Scientist: What are we working with?

Colleague: Two chains, each numbered from its first residue. The target is a phage head closure protein from *Staphylococcus*, possibly just one domain of it, and the binder is a 75-residue minibinder.
Target: MAYHFNTRIKIYKQESTGPFPEDYGEVEIARPWADVKTLKGSEYVVGNITASEEPVRFIIRYRKGIDTTQKIKWKHKEYNIDSVANDNGLNQTITLFATAYV
Starting binder: DEAEEEREDQLFVARVQARILRKMMKTVRAFLNRMKNSAKSAADKKAVKSAKKMMKQIKKLLKKTEKAIAKLEAQ

Modelled complex:
């Protein structure tokens, strides 16, 4: 499969940045180039079901340290990472399935 | 390859759809429970009837979606 890593995204986590409960901020993990696909399931979609959550597949070059506790920022939206897969275990690409509220 | 990629994409979409349908079902069920003995106006009764129709459609779609998930997982 030929991927086109033509879209810049930000992968980040949120964590405590100080001793008070409100000391909470974004910590950037990476700014990789990604192949991005907004997913649609035409056989299963009725009305506004997918309108409330936007499923997207992000493919990036392999790196360690990416997990489902992290988020992706793209097009001014925040996506929760639902799964991380090392494609074929070859350490070439990782696939991130993610969702955002619309 | 491309076929496996499509399978994984569709499996993810189906799982997201099932999650959304289950959330919708909980919301509609809570509404119907709240309205059980308190729907008095014609508008209230019409809303209950519409919600019952919606619940039936949600259950039908969830069953179809879960069947599709099982099929995709078996490949």
């Amino acid at each position: 499969m030929a991927y086109h890593f033509n879209t810049r995204i930000k992968i980040y986590k949120q964590e405590s940045t100080g001793p008070f409960p409100e000391d909470y901020g974004e910590v950037e993990i990476a700014r990789p180039w990604a192949d991005v696909k907004t997913l649609k399931g035409s056989e299963y979609v009725v009305g506004n079901i997918t309108a409330s959550e936007e499923p997207v597949r992000f493919i990036i070059r392999y790196r360690k340290g990416i997990d489902t506790t992290q988020k992706i920022k793209w097009k001014h939206k925040e996506y929760n990472i639902d799964s991380v897969a090392n494609d074929n275990g070859l350490n070439q690409t990782i696939t991130l399935f993610a969702t955002a509220y619309v | 390859d491309e076929a496996e990629e499509e399978r994984e994409d569709q499996l993810f979409v189906a799982r997201v759809q099932a999650r959304i349908l289950r959330k919708m079902m909980k919301t509609v069920r809570a509404f119907l429970n709240r309205m059980k003995n308190s729907a008095k106006s014609a508008a209230d009764k019409k809303a209950v009837k519409s919600a019952k129709k919606m619940m039936k459609q949600i259950k039908k779609l969830l069953k179809k979606t879960e069947k599709a998930i099982a099929k995709l997982e078996a490949q």

Scientist: Where do they meet?

Colleague: Mostly along the binder's helix 1, which lies against target strands and nearby loops. Binder F12 sits among target P55, D82, F97, A98 and T99. Binder D9 pairs with the positive K37 and R57, while binder R19 and K23 face the negative E53. Helix 2 adds a little, with L61 against V46 and A68 against Y44. Bear in mind that the complexes are modelled and the verdicts on binding come from scoring those models; nothing here is measured.

Scientist: The first candidate pairs D9Q with Q10I. D9 has its salt bridges to target K37 and R57 and also touches L39, while Q10 hydrogen-bonds to the backbone of K40. Tell me if the pair compromises binding.

Colleague: Yes, predicted binding is badly compromised. The model no longer places the binder reliably, so no new contacts can be read. D9Q removes a negative charge that faces two positive residues, a likely cost, but the pair doesn't show which mutation matters more.

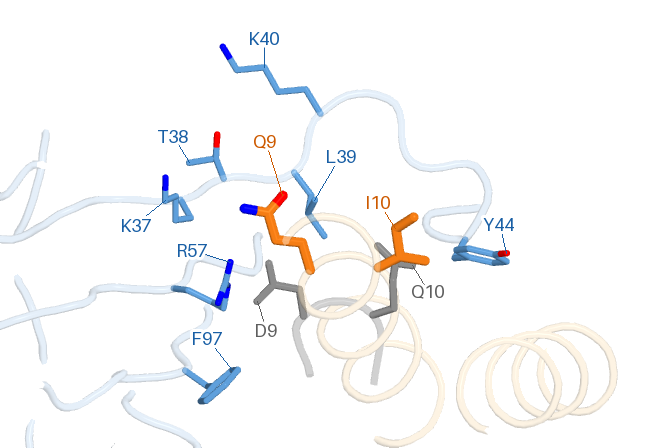
D9Q and Q10I in close-up, old side chains gray, new ones orange and target residues blue, including K37, L39, K40 and R57. The close-ups each come from a single predicted structure, whose polar contacts are dashed; the text goes by what most predictions agree on, which may be fewer bonds.

Scientist: Back to the starting design, then. Is binding to the target enhanced by the E8P and L21I variant? E8 only grazes target F97, and L21 packs against I49.

Colleague: No, it is predicted to be much diminished, again without a trustworthy pose. Proline fits poorly inside a helix, so E8P is a plausible culprit, though L21I changes at the same time and could contribute.

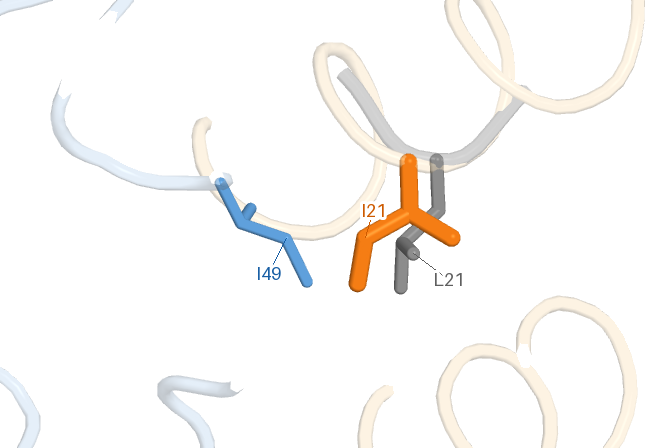
L21I laid onto the earlier design's pose, with target I49.

Scientist: If we make M54Q in helix 2, do we lose affinity? M54 has no steady contact with the target.

Colleague: No, predicted affinity is about the same, so the starting design stays the working design. Q54 has no steady contact either. Binder Q17 stops packing against target Y44, with little apparent effect. A position that touches nothing can probably accept a polar side chain.

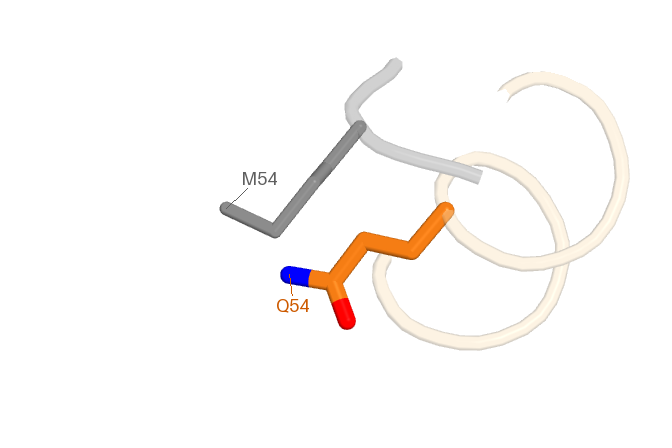
M54Q in close-up, with no target residue near enough to be drawn.

Scientist: Next, D9E together with F12W. D9 keeps its charge but gets longer, and F12 gives up its place among P55, D82, F97, A98 and T99 to a larger ring. Tell me if that compromises binding.

Colleague: Yes, severely, according to the prediction, and the new side chains have no dependable placement. Tryptophan may be too big for the space phenylalanine fills, but D9E is in the same candidate, so neither mutation can be blamed alone.

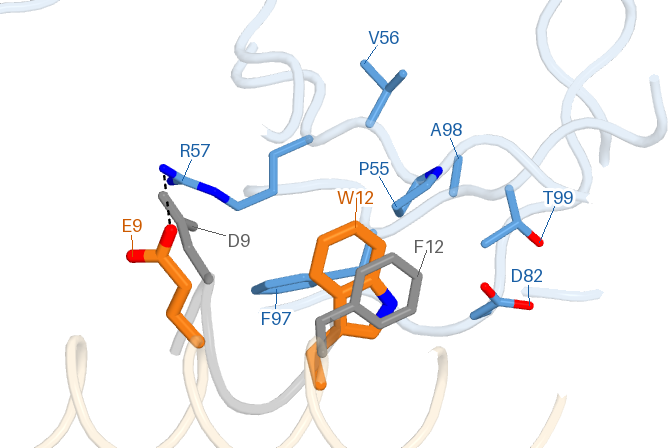
F12W and D9E in close-up, with target residues including P55, R57, D82 and F97.

Scientist: Is binding enhanced by the Q10L and R19V variant? Q10 has the hydrogen bond to the K40 backbone, and R19 has salt bridges to target E53 and D82.

Colleague: No, the prediction is far weaker binding, and the pose is unreliable. Valine has no charge to offer those two acids, which probably hurts. Q10L also removes a polar group, and the two effects can't be separated here.

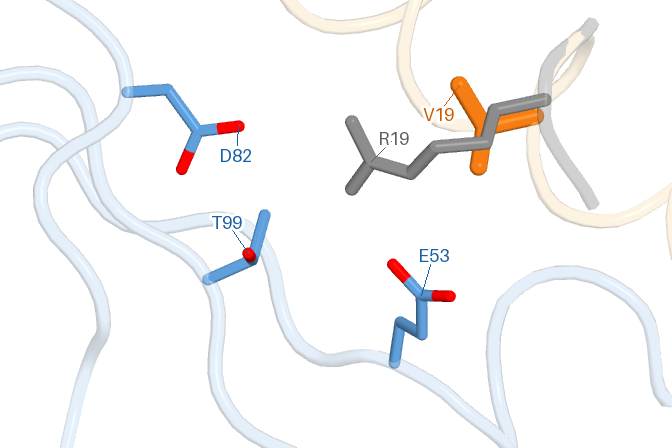
R19V laid onto the earlier design's pose, with target E53, D82 and T99.

Scientist: Let's take F12 by itself. If we make F12A, do we lose affinity?

Colleague: Yes, predicted affinity falls sharply, and the model loses confidence in where the binder sits. With only one mutation, the loss belongs to F12. Alanine is probably too small to replace the ring's contacts with P55, D82, F97, A98 and T99.

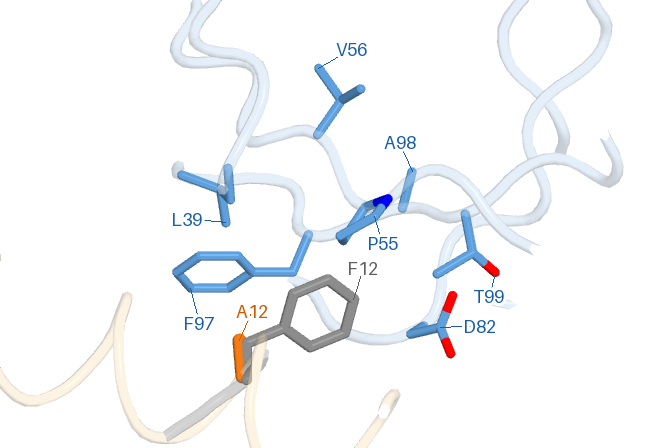
F12A laid onto the earlier design's pose, with target residues including P55, D82, F97 and T99.

Scientist: Now R19K. It keeps the positive charge that R19 offers to target E53 and D82. Tell me if it compromises binding.

Colleague: Yes, it is predicted to, though less drastically than the F12 change. K19 still pairs with E53 but no longer with D82. Having one acid partner instead of two is a likely reason.

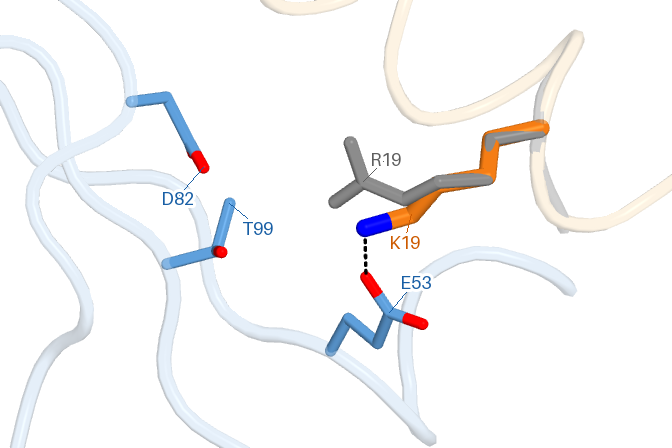
R19K in close-up, with target E53, D82 and T99.

Scientist: Is binding enhanced by Q10K plus F12A? Q10 would trade its hydrogen bond to the K40 backbone for a positive charge, and F12 would lose its ring.

Colleague: No, predicted binding is greatly diminished, with no reliable pose to inspect. F12A alone already does this, so the candidate says almost nothing about Q10K.

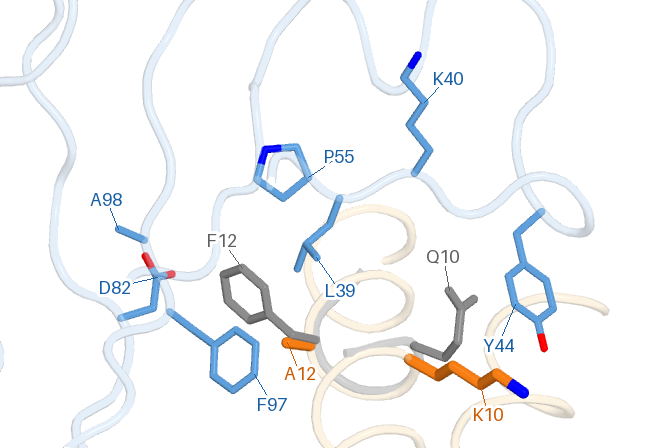
F12A and Q10K laid onto the earlier design's pose, with target residues including K40, P55, D82 and F97.

Scientist: If we make V13W, do we lose affinity? V13 packs against target L39.

Colleague: Yes, and the predicted loss is large. The placement of W13 can't be trusted. Tryptophan is much bulkier than valine, so crowding is a reasonable guess.

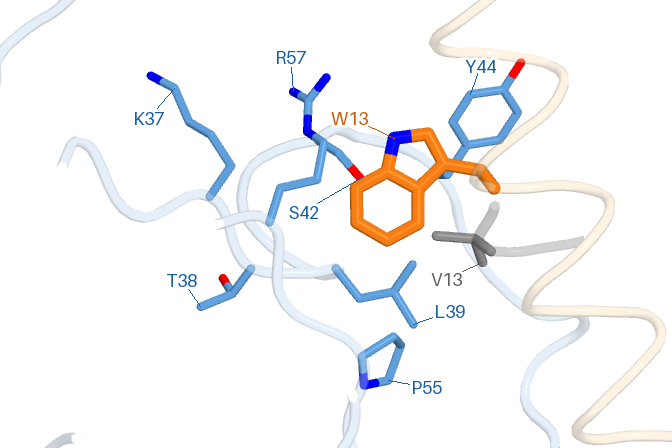
V13W in close-up, with target residues including K37, L39, Y44 and P55.

Scientist: V16I is a gentler enlargement, at a residue that packs on target T99. Tell me if it compromises binding.

Colleague: Yes, predicted binding is weaker, though this isn't among the steepest drops. I16 has no confidently modelled contacts. The extra carbon may be more than this spot takes easily, but the contacts can't confirm that.

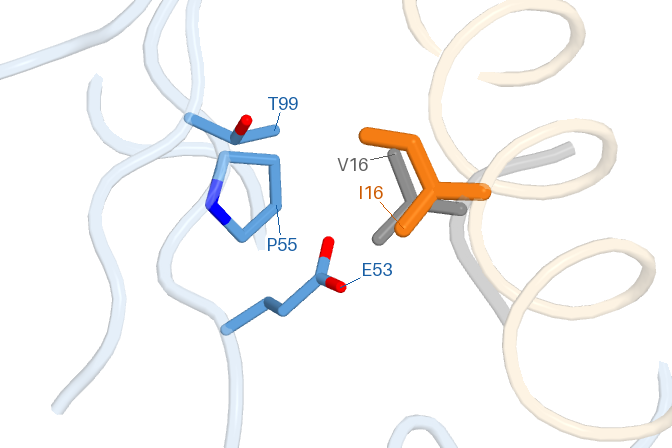
V16I in close-up, with target E53, P55 and T99.

Scientist: Is binding enhanced by the Q17Y variant? Q17 hydrogen-bonds to the backbone of target Y44 and V45 and packs on the Y44 side chain.

Colleague: No, it is essentially unaltered in the prediction, so the working design stands. Y17 still packs on Y44, adds G41, and hydrogen-bonds to the G41 backbone instead. Tyrosine is both aromatic and polar, so it can plausibly make up for what glutamine did.

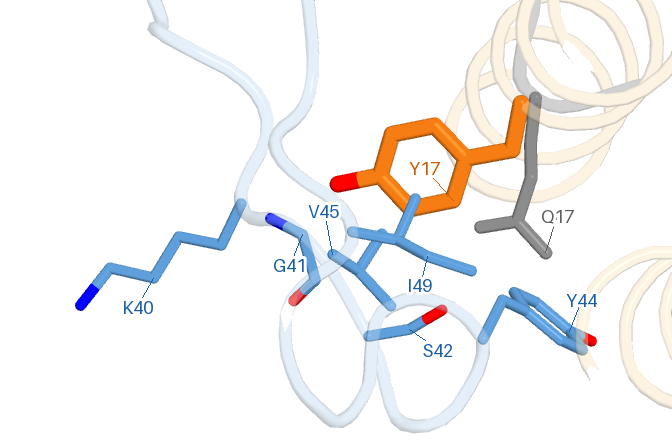
Q17Y in close-up, with target residues including G41, Y44 and V45.

Scientist: D9 has only been changed in company so far. If we make D9I alone, do we lose affinity?

Colleague: Yes, heavily, by prediction, and the pose is no longer dependable. Isoleucine can still be greasy near target L39, but it can't form salt bridges with K37 and R57. Losing that charge is the likely problem.

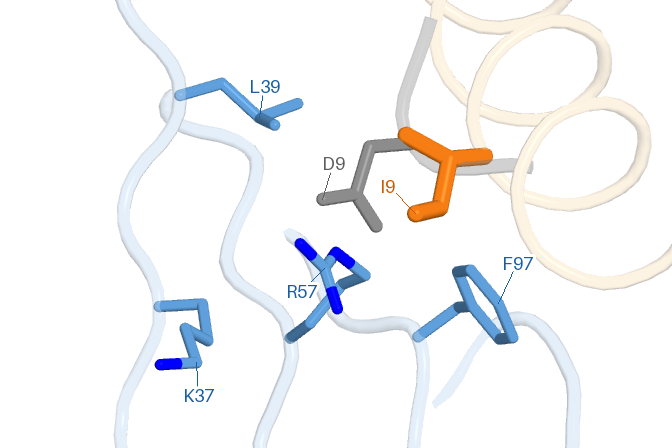
D9I in close-up, with target K37, L39, R57 and F97.

Scientist: And F12W without D9E? Tell me if it compromises binding.

Colleague: Yes, a large predicted loss, with no settled position for W12. So the tryptophan is damaging without any help from D9E. Since alanine also fails here, the space around P55, F97 and A98 seems to suit a ring of phenylalanine's size.

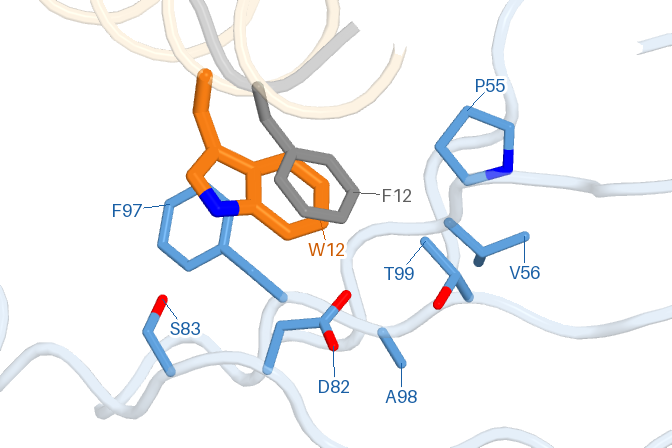
F12W in close-up, with target residues including P55, D82, F97 and A98.

Scientist: Is binding enhanced by the Q10E variant? It swaps the neutral side chain that reaches the K40 backbone for a negative one.

Colleague: Yes, predicted binding is enhanced, and Q10E becomes part of the working design. Oddly, E10 makes no steady contact. Elsewhere, V16 gains packing on target E53, I20 packs on S42, and Q17 hydrogen-bonds to S42. In exchange, E2 loses M1, E6 loses its salt bridge with K37, and L61 loses V46. A negative charge in the neighbourhood of K40 might help, but the contacts don't establish it.

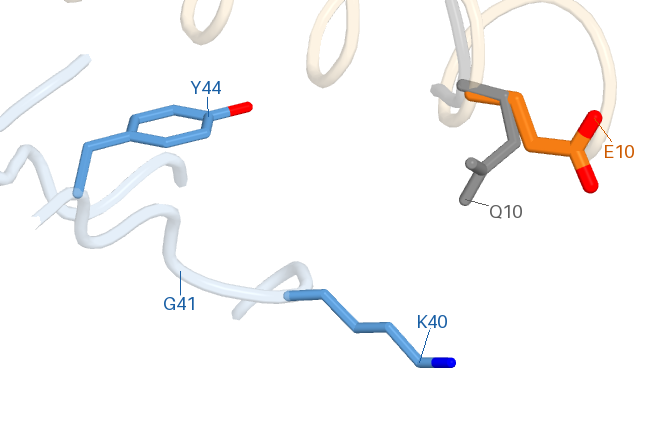
Q10E in close-up, with target K40, G41 and Y44.

Scientist: Building on Q10E, take K23R with T65P. K23 has a salt bridge with target E53, and T65, in helix 2, only brushes Y44. If we make both, do we lose affinity?

Colleague: No, we are predicted to gain it, and both mutations are carried forward. R23 keeps the salt bridge with E53. P65 has no steady contact, and L61 stops packing on Y44. The contacts don't explain the gain, and nothing here divides the credit between the two.

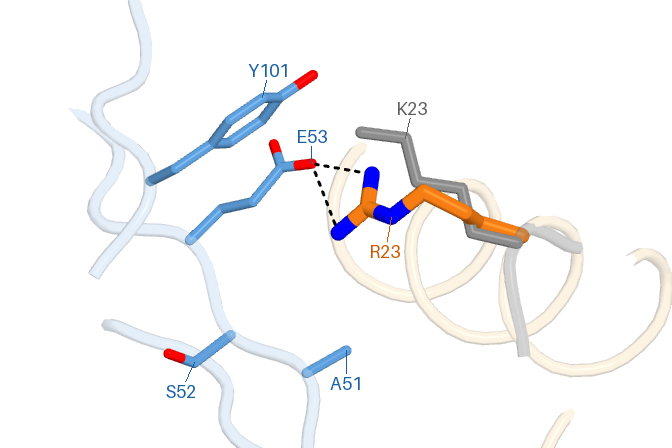
K23R in close-up, with target A51, S52, E53 and Y101.

Scientist: With those three mutations in place, consider V13F and M54I. V13 packs on target L39, and M54 now touches V46, G47 and I49. Tell me if the pair compromises binding.

Colleague: Yes, very strongly in the prediction, and the new contacts can't be read. Phenylalanine may be too large at position 13, as tryptophan seemed to be, but M54I could share the blame.

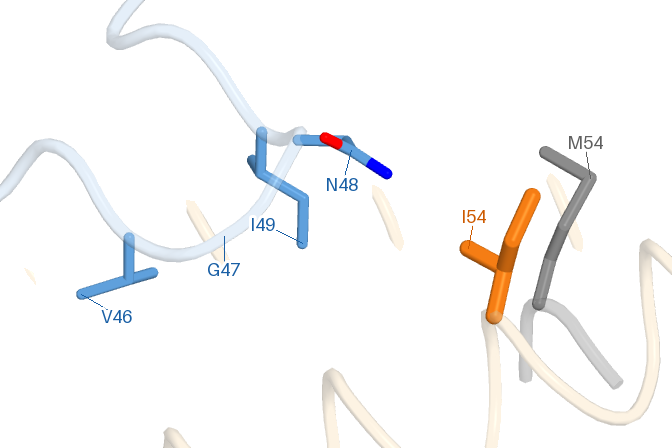
M54I in close-up, with target V46, G47, N48 and I49.

Scientist: Is binding enhanced by the E8Q variant? In the working design, E8 packs against target F97.

Colleague: No, it is predicted to be essentially unaltered, so E8 stays. Q8 still packs on F97, and D9 gains packing on R57. The two side chains are almost the same size, and the charge appears to matter little at this position.

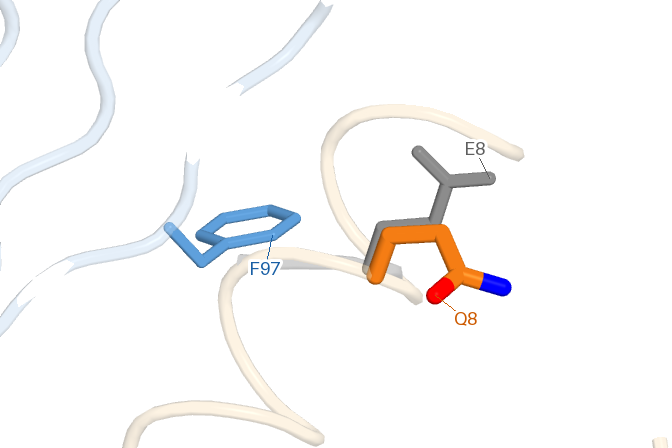
E8Q in close-up, with target F97.

Scientist: So which design comes out on top?

Colleague: The starting design plus Q10E, K23R and T65P, which is predicted to bind far better than the start, with a confidently modelled interface.
Final binder: DEAEEEREDELFVARVQARILRRMMKTVRAFLNRMKNSAKSAADKKAVKSAKKMMKQIKKLLKKPEKAIAKLEAQ

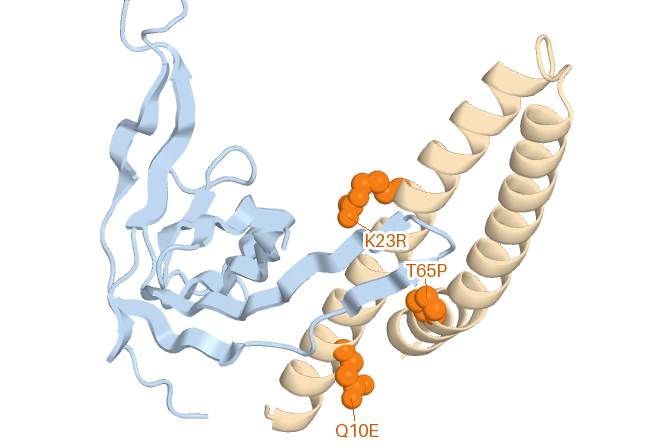
The whole final complex, target pale blue and binder pale orange, with the side chains that differ from the start as orange spheres.

Scientist: What does this target want from a binder?

Colleague: The predictions favor a helix 1 that matches the target's charges and fills its greasy patch exactly. Position 12 wants phenylalanine against P55, F97 and A98; alanine and tryptophan each fail alone. Position 9 wants a negative charge for K37 and R57. Isoleucine alone is damaging, while glutamine and glutamate were only seen alongside other mutations, so aspartate is the safe choice.

Scientist: And further along the helix?

Colleague: Position 19 favors arginine, which reaches both E53 and D82; lysine is predicted to be weaker. Position 23 wants a positive charge for E53, with arginine at least acceptable. Keep valine at 13, beside L39, and at 16, beside T99, since larger side chains do worse, with the caveat that V13F came with M54I. Position 17 accepts glutamine or tyrosine near Y44, and position 8 accepts glutamate or glutamine near F97.

Scientist: What about position 10 and helix 2?

Colleague: Glutamate is favored at 10, for reasons the contacts leave open. In helix 2, methionine at 54 packs on V46, G47 and I49 in the final design. Glutamine there was neutral in the starting design, before those contacts formed, and isoleucine is unresolved. Proline at 65 is fine alongside K23R, but proline at 8 is best avoided, even though L21I clouds that case. Above all, avoid resizing F12 or removing the charge at D9.